User: What is the target?

Advisor: It is a phenylacetic acid degradation-like protein from Actinomycetota, possibly a single domain of it.

User: Where does this 79-residue minibinder sit on it?

Target: MLSEPPAATGDGVHILNQLGYRDLVEDDERLVMEMDNRPDLTNVRGALQGGLLATLIDIAAGRLAGRHVGPGQDVTTADMTVHFLAPVVVGPARAEATILRAGRRLIVTSVDVTDVGRDRLAARSTLSFAVLDPR

Starting binder: PTIEEILKHGVEVALEYNEYKAENDPDPDDDDADKVLHQTAYFYDGVLVTLIIKRRGVIVILIKDGKEVASTTVPVPPR

This is the structural model for those sequences.
């Protein structure tokens, strides 16, 4: 049975929660989340909007990176590179984030997105995060 | 945090970039010391911490209110 994820950045009804993502796997090395390919999220050709894929990627990577910081610390995205390799036309879009490097100040992650209904790699990305101290 | 503390933070990130790029250099035979391999930035307490990652080290530049307020170069550390 999949555990219910916490709300993205804390709780409530954020626009990100309205996108319909769900968690499938979460541990210290790997995080997997999905987003459905709904008509209200697609472009005119029926493909999931690329900006929404980038959002899913950033959420998955950021949550995984956040598991590697100490109490009161937070991560901030420094950069993200996304290669859009194929459209997501069936879905769901499944983002699989992994740790490439987890240091005290720099965390680097990789995220692959698969169009599950086509069993096709749709995007490959790398993200860097800086670790900030508590306020 | 003070500007000095934010600069120290940026130096720590830069040191880890030095390690990361050594592990992941796609063209290790290229000896152009001035080549920019990567450039990134993050905000820390209203200060933009900019990192210019070169083969010989990382330039850290702090920008606040559109002005450079500090900079330093973090060389590749000895083993």
């Amino acid at each position: 049975m999949l555990s219910e994820p916490p709300a993205a950045t804390g709780d409530g009804v954020h626009i990100l929660n309205q996108l319909g993502y769900r968690d499938l796997v979460e541990d210290d090395e790997r995080l997997v989340m999905e987003m459905d390919n709904r008509p209200d999220l697609t472009n005119v050709r029926g493909a999931l909007q690329g900006g929404l894929l980038a959002t899913l990627i950033d959420i998955a990577a950021g949550r995984l990176a956040g598991r590697h910081v100490g109490p009161g610390q937070d991560v901030t995205t420094a950069d993200m590179t996304v290669h859009f390799l194929a459209p997501v036309v069936v879905g769901p879009a499944r983002a699989e984030a992994t740790i490439l490097r987890a240091g005290r100040r720099l965390i680097v992650t990789s995220v692959d997105v698969t169009d599950v209904g086509r069993d096709r790699l749709a995007a490959r990305s790398t993200l860097s995060f800086a670790v900030l101290d508590p306020r | 945090p003070t500007i000095e503390e934010i600069l120290k933070h940026g130096v720590e990130v830069a040191l880890e970039y030095n390690e990361y790029k050594a592990e992941n250099d796609p063209d290790p035979d290229d000896d152009d010391a001035d080549k920019v391999l990567h450039q990134t930035a993050y905000f820390y307490d209203g200060v933009l911490v900019t990192l210019i990652i070169k083969r010989r080290g990382v330039i850290v530049i702090l920008i606040k209110d559109g002005k450079e307020v500090a900079s330093t170069t973090v060389p590749v550390p000895p083993r």

Advisor: The site spans target strand residues, including T76 to D79, R101, L106, V108 and S128 to L132, and loop residues such as G103 to R105 and D133. The binder meets it with its first helix, bearing positions 9 to 23, and its first strand, bearing 38 to 44. All structures and binding outcomes here are computed, with no experiment behind them.

User: In the first trial, which binds more strongly, E16Q+Y17F+Y44R or the starting design?

Advisor: The starting design, by a wide predicted margin. Its E16 pairs with target R101 and hydrogen-bonds to the backbone of R104 to L106. Binder Y17 bonds to target D79 and S128, and Y44 rests on target L132. The variant has no reliable pose; losing E16's charge and Y17's hydroxyl may both matter.

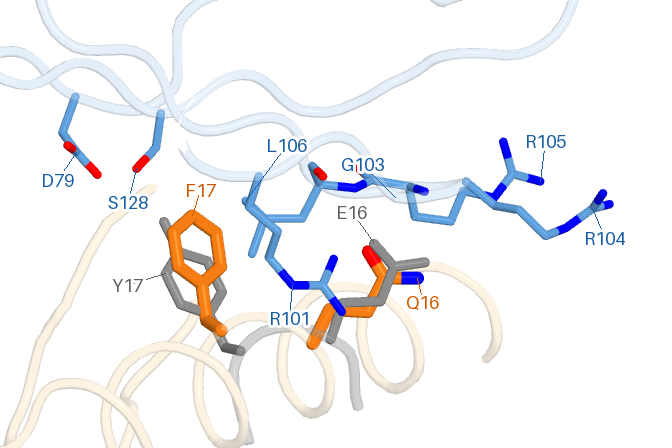
E16Q and Y17F overlaid on the earlier pose near target D79, R101, G103 to L106 and S128, with old side chains gray, new ones orange and target residues blue. Dashes in these pictures mark polar contacts in a single prediction; some don't hold up in repeat predictions, and the text doesn't count them.

User: Does Y17R+E23L+Y42W gain or lose affinity?

Advisor: It is predicted to lose a great deal, with no dependable placement. Binder E23 only grazes target R101, so the tyrosines are likelier causes: arginine changes the bonding at 17, and tryptophan may crowd target T76, A130 and L132, where Y42 lies.

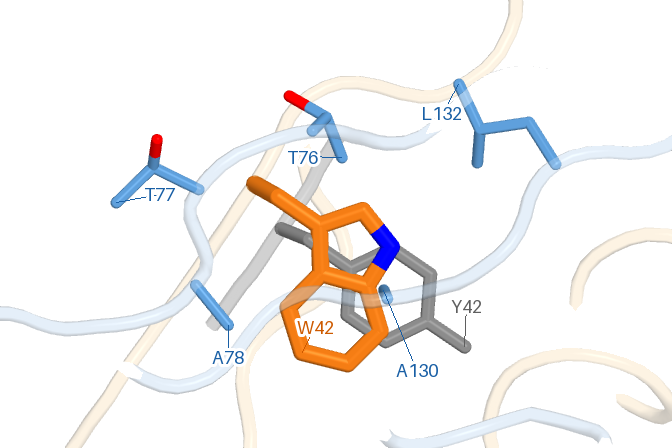
Y42W beside target T76, A78, A130 and L132.

User: Does H9M hold the target more firmly?

Advisor: Yes, more firmly in the prediction, making it the best design so far. Histidine touches target R105 and bonds to the V131 backbone; methionine gives up that bond but lies against R105 and D133. Binder V13 also gains contact with target A130, and Y17 packs against S128, suggesting that the flexible side chain lets the helix settle.

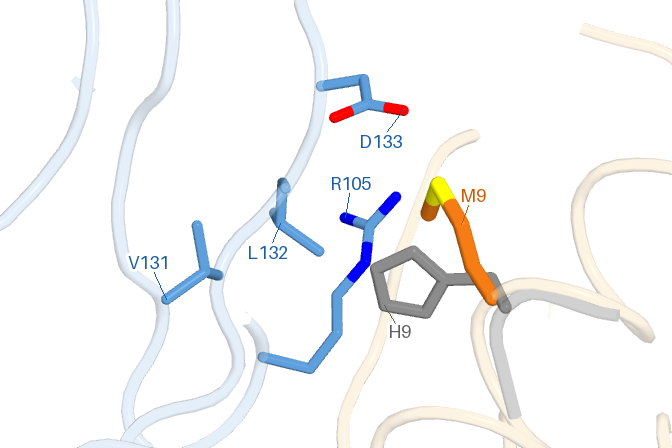
H9M beside target R105 and V131 to D133.

User: How does M9K+E19Y+T40N rank against that?

Advisor: The H9M design is predicted to bind far more strongly, and the variant's position is uncertain. Lysine puts a positive charge near target R105, tyrosine removes E19's salt bridge to target R101, and asparagine may disturb T40's bonds to target D79 and the A78 backbone. Any could be responsible.

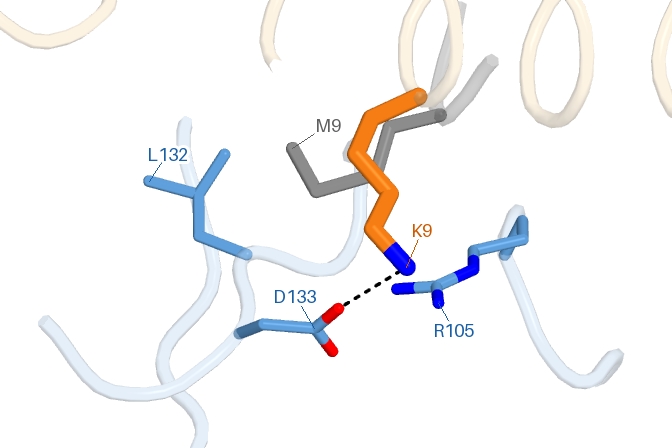
M9K beside target R105, L132 and D133.

User: Does Y20W gain or lose affinity?

Advisor: Neither; predicted affinity is about the same, so Y20 stays. Both rings lie against target R101 and V108. Tryptophan also reaches L100, apparently without benefit.

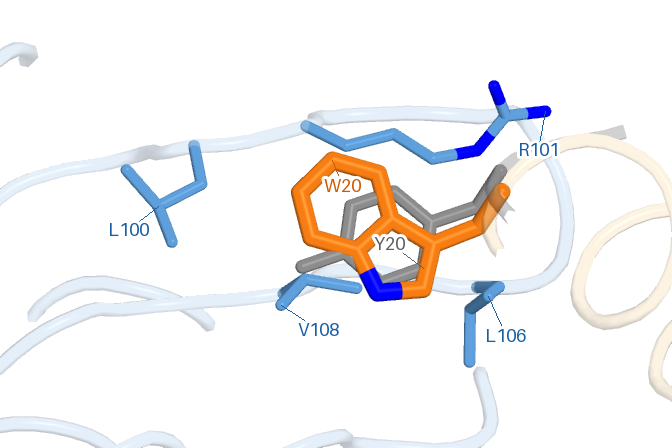
Y20W beside target L100, R101, L106 and V108.

User: Is the target held more firmly with V13F+Y44F?

Advisor: Yes, the modelled hold is firmer, and this becomes the best design so far. Valine at 13 touches target R105 and A130; phenylalanine adds L106, plausibly filling a nonpolar space. F44 stays on target L132 but loses the hydroxyl's bond to the D133 backbone, while binder P1 gains contact with target R135. Neither replacement can be credited alone.

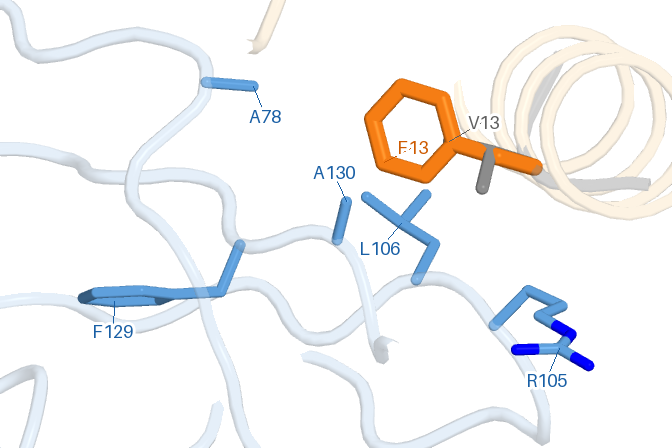
V13F beside target R105, L106 and A130.

User: Which is stronger, A41P or the best design so far?

Advisor: The best design so far, by a large computed margin; the variant has no trustworthy pose. Binder A41 hardly meets target T77 and A78, so lost side-chain contacts explain little. Proline lacks a backbone NH and probably distorts the strand between T40 and Y42.

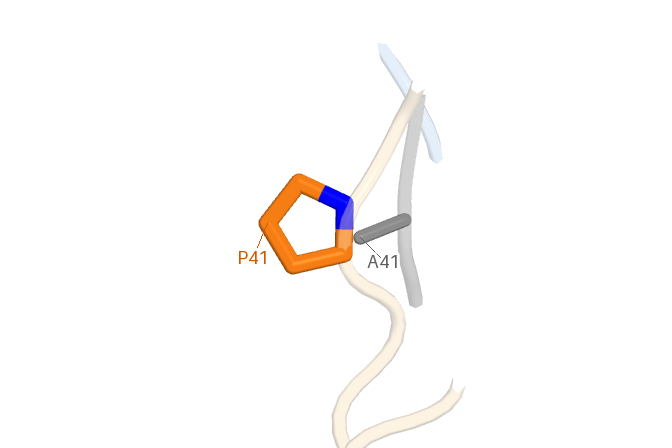
A41P overlaid on the earlier pose, with no target residue close enough to draw.

User: Does affinity rise or fall with E12Q+N24Q+D45T?

Advisor: Predicted affinity rises, and all three are carried forward. Binder E12 forms salt bridges with target R104 and R105; glutamine instead hydrogen-bonds to R105 and still lies against it. Loop residue 45 gains contact with target R135 as threonine, while 24 makes no lasting contact either way. The contacts don't clearly explain the gain, but those salt bridges seem dispensable.

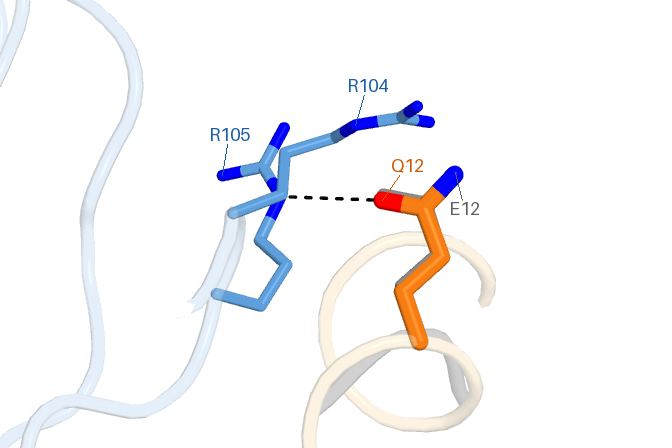
E12Q beside target R104 and R105.

User: Does M9Y+P26D give a firmer hold?

Advisor: No, the predicted hold is less firm. Binder M9 now touches target R105, L132 and D133; tyrosine adds a hydrogen bond to D133 but loses L132. That may be a poor trade, though P26D, which makes no lasting target contact, could also alter its binder loop.

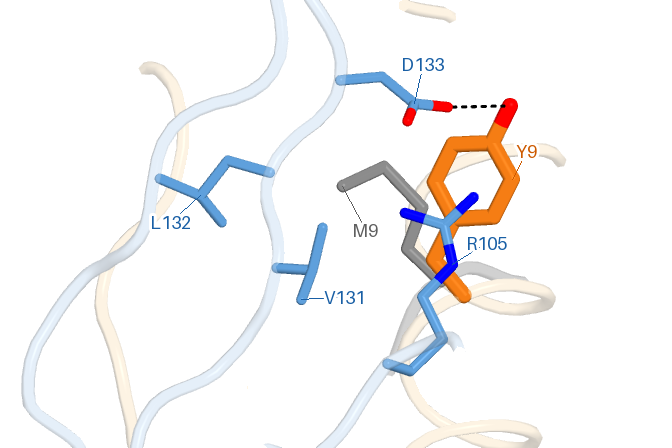
M9Y beside target R105, L132 and D133.

User: How does Y20N+H38Y compare with the best design so far?

Advisor: The best design so far is predicted to be much stronger, and the variant cannot be placed reliably. Asparagine removes the ring covering target R101 and V108, while tyrosine may be too long to reproduce H38's hydrogen bond to target D79.

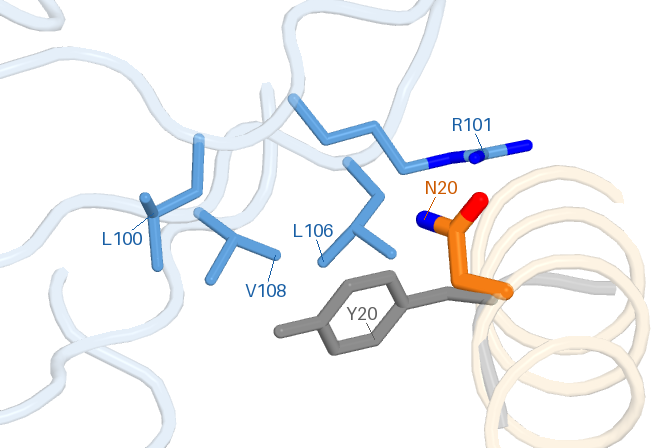
Y20N overlaid on the earlier pose near target R101 and V108.

User: Does M9Y+F13P+E16I gain or lose affinity?

Advisor: It loses heavily in the prediction, with no credible pose. Besides changing M9, it swaps the ring on target R105, L106 and A130 for a helix-breaking proline. Isoleucine also cannot make E16's hydrogen bonds to the target loop.

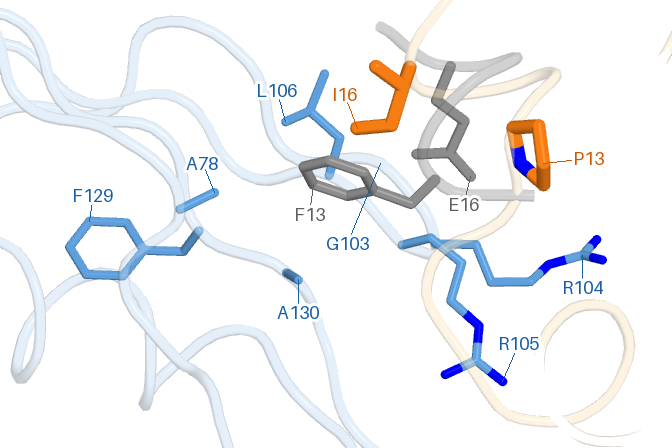
E16I and F13P overlaid on the earlier pose near target G103 to L106 and A130.

User: Is the hold firmer with T40Y?

Advisor: No, it is predicted to be far weaker, and the pose is uncertain. Threonine's short side chain bonds to target D79 and the A78 backbone. Tyrosine carries its hydroxyl much farther out and probably cannot fit where these strands meet.

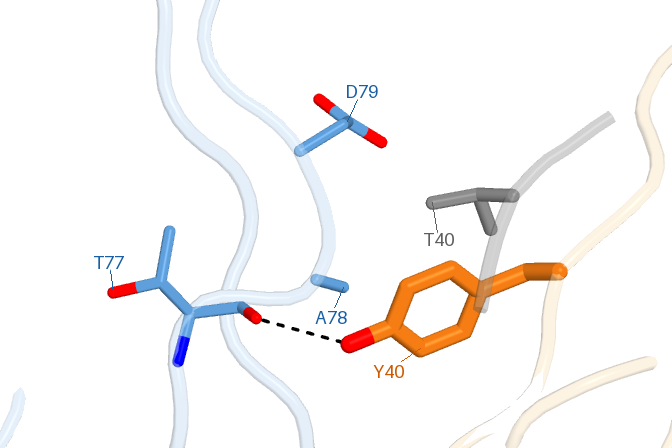
T40Y beside target T77 to D79.

User: Which ranks higher, Y20I+H38R+Y42V or the best design so far?

Advisor: The best design so far has much stronger predicted binding; the variant lacks a reliable pose. Isoleucine and valine offer less surface than Y20 on target R101 and V108, and Y42 on target T76, A78, A130 and L132. Arginine at 38 could in principle pair with target D79, but evidently does not rescue this combination.

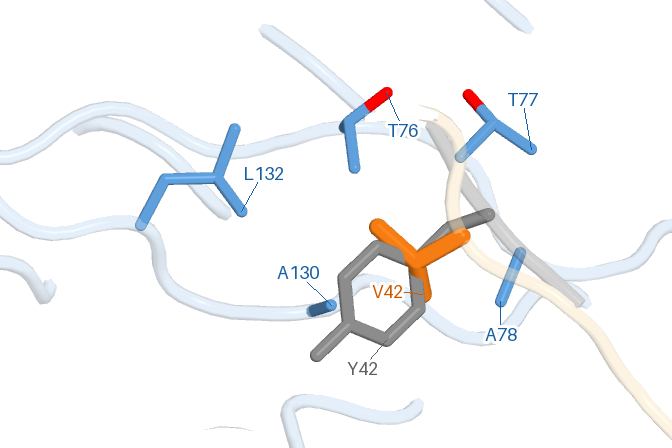
Y42V overlaid on the earlier pose near target T76, A78, A130 and L132.

User: What happens to affinity with F13L+E16K+Y17H?

Advisor: Predicted affinity drops sharply, leaving no dependable placement. Lysine at 16 faces target backbone NH groups and arginines, which should suit glutamate better. Leucine shrinks the side chain against target L106, and histidine may fall short of Y17's partners, target D79 and S128.

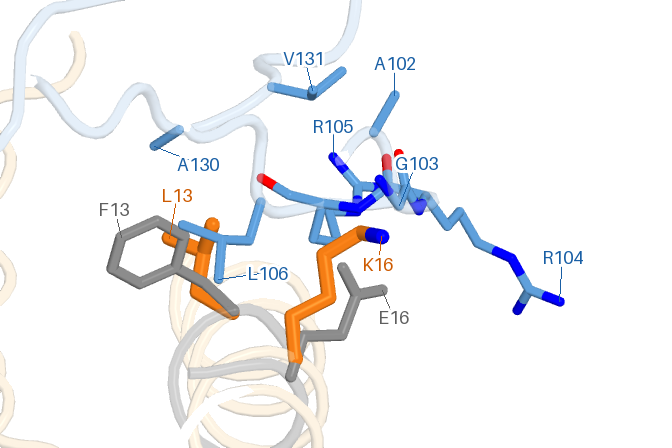
E16K and F13L overlaid on the earlier pose near target G103 to L106 and A130.

User: Does E16P+E23L+Y42Q bind more firmly?

Advisor: No, far less firmly by prediction, with no settled pose. Proline removes E16's bonds to the target loop and may kink the helix. Leucine loses the salt bridge E23 now makes with target R101, and glutamine gives up Y42's broad ring contact.

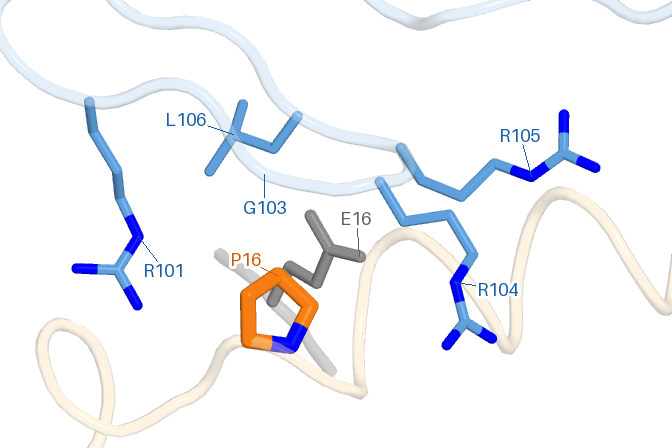
E16P overlaid on the earlier pose near target R101 and G103 to L106.

User: How does A41L rank against the best design so far?

Advisor: The best design so far is predicted to bind far more strongly. Leucine, like alanine, only brushes target T77 and A78, so the contacts don't explain this. The added bulk may disturb the binder's own packing.

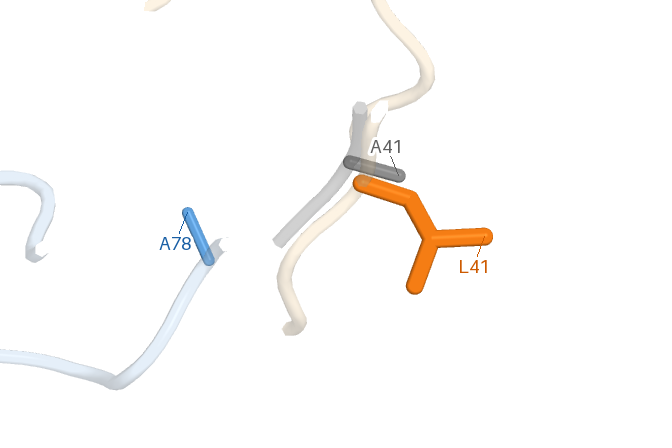
A41L beside target A78.

User: Does F13R+A41R+F44I gain or lose affinity?

Advisor: It suffers a large predicted loss and has no convincing pose. Arginine at 13 brings a positive charge against target R105 and nonpolar L106, another arginine enlarges position 41, and isoleucine replaces the ring on target L132. Their effects cannot be separated.

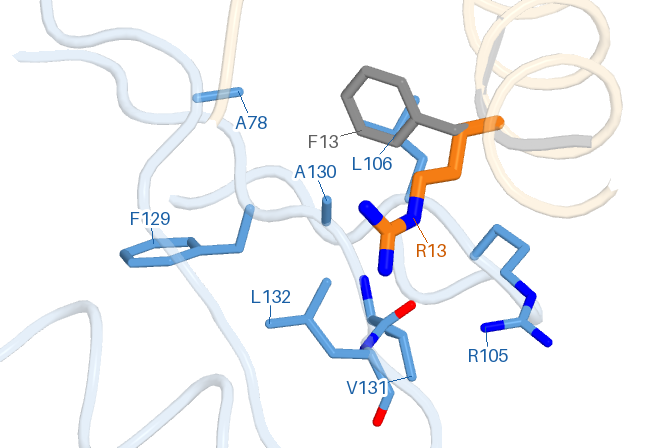
F13R overlaid on the earlier pose near target R105, L106 and A130.

User: Which design is best overall?

Advisor: The one carrying H9M+E12Q+V13F+N24Q+Y44F+D45T. It is predicted to bind far better than the start, with a confidently modelled interface.

Final binder: PTIEEILKMGVQFALEYNEYKAEQDPDPDDDDADKVLHQTAYFFTGVLVTLIIKRRGVIVILIKDGKEVASTTVPVPPR

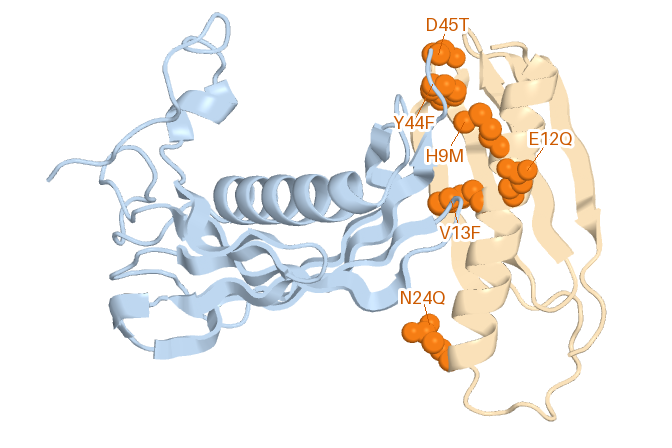
The final complex, with the target pale blue, the binder pale orange and side chains that differ from the start as orange spheres.

User: What does this target want from a binder?

Advisor: On the helix, the predictions favor methionine at 9 against target R105, L132 and D133, phenylalanine at 13 against L106 and A130, and tyrosine or tryptophan at 20 over R101 and V108. The favored design keeps E16 bonded to the target loop backbone, Y17 bonded to target D79 and S128, and E19 and E23 paired with target R101. Neutral glutamine suffices at 12.

On the strand, they favor small residues at 40 and 41: threonine bonding to target A78 and D79, followed by alanine. H38 also bonds to D79, rings at 42 and 44 cover target L132, and T45 beyond them touches target R135.

The clearest things to avoid are tyrosine at 40 and proline or leucine at 41. Helix prolines, positive charges facing target R105, and replacements at 16, 17, 38 or 42 also look risky, though that evidence comes only from combined changes.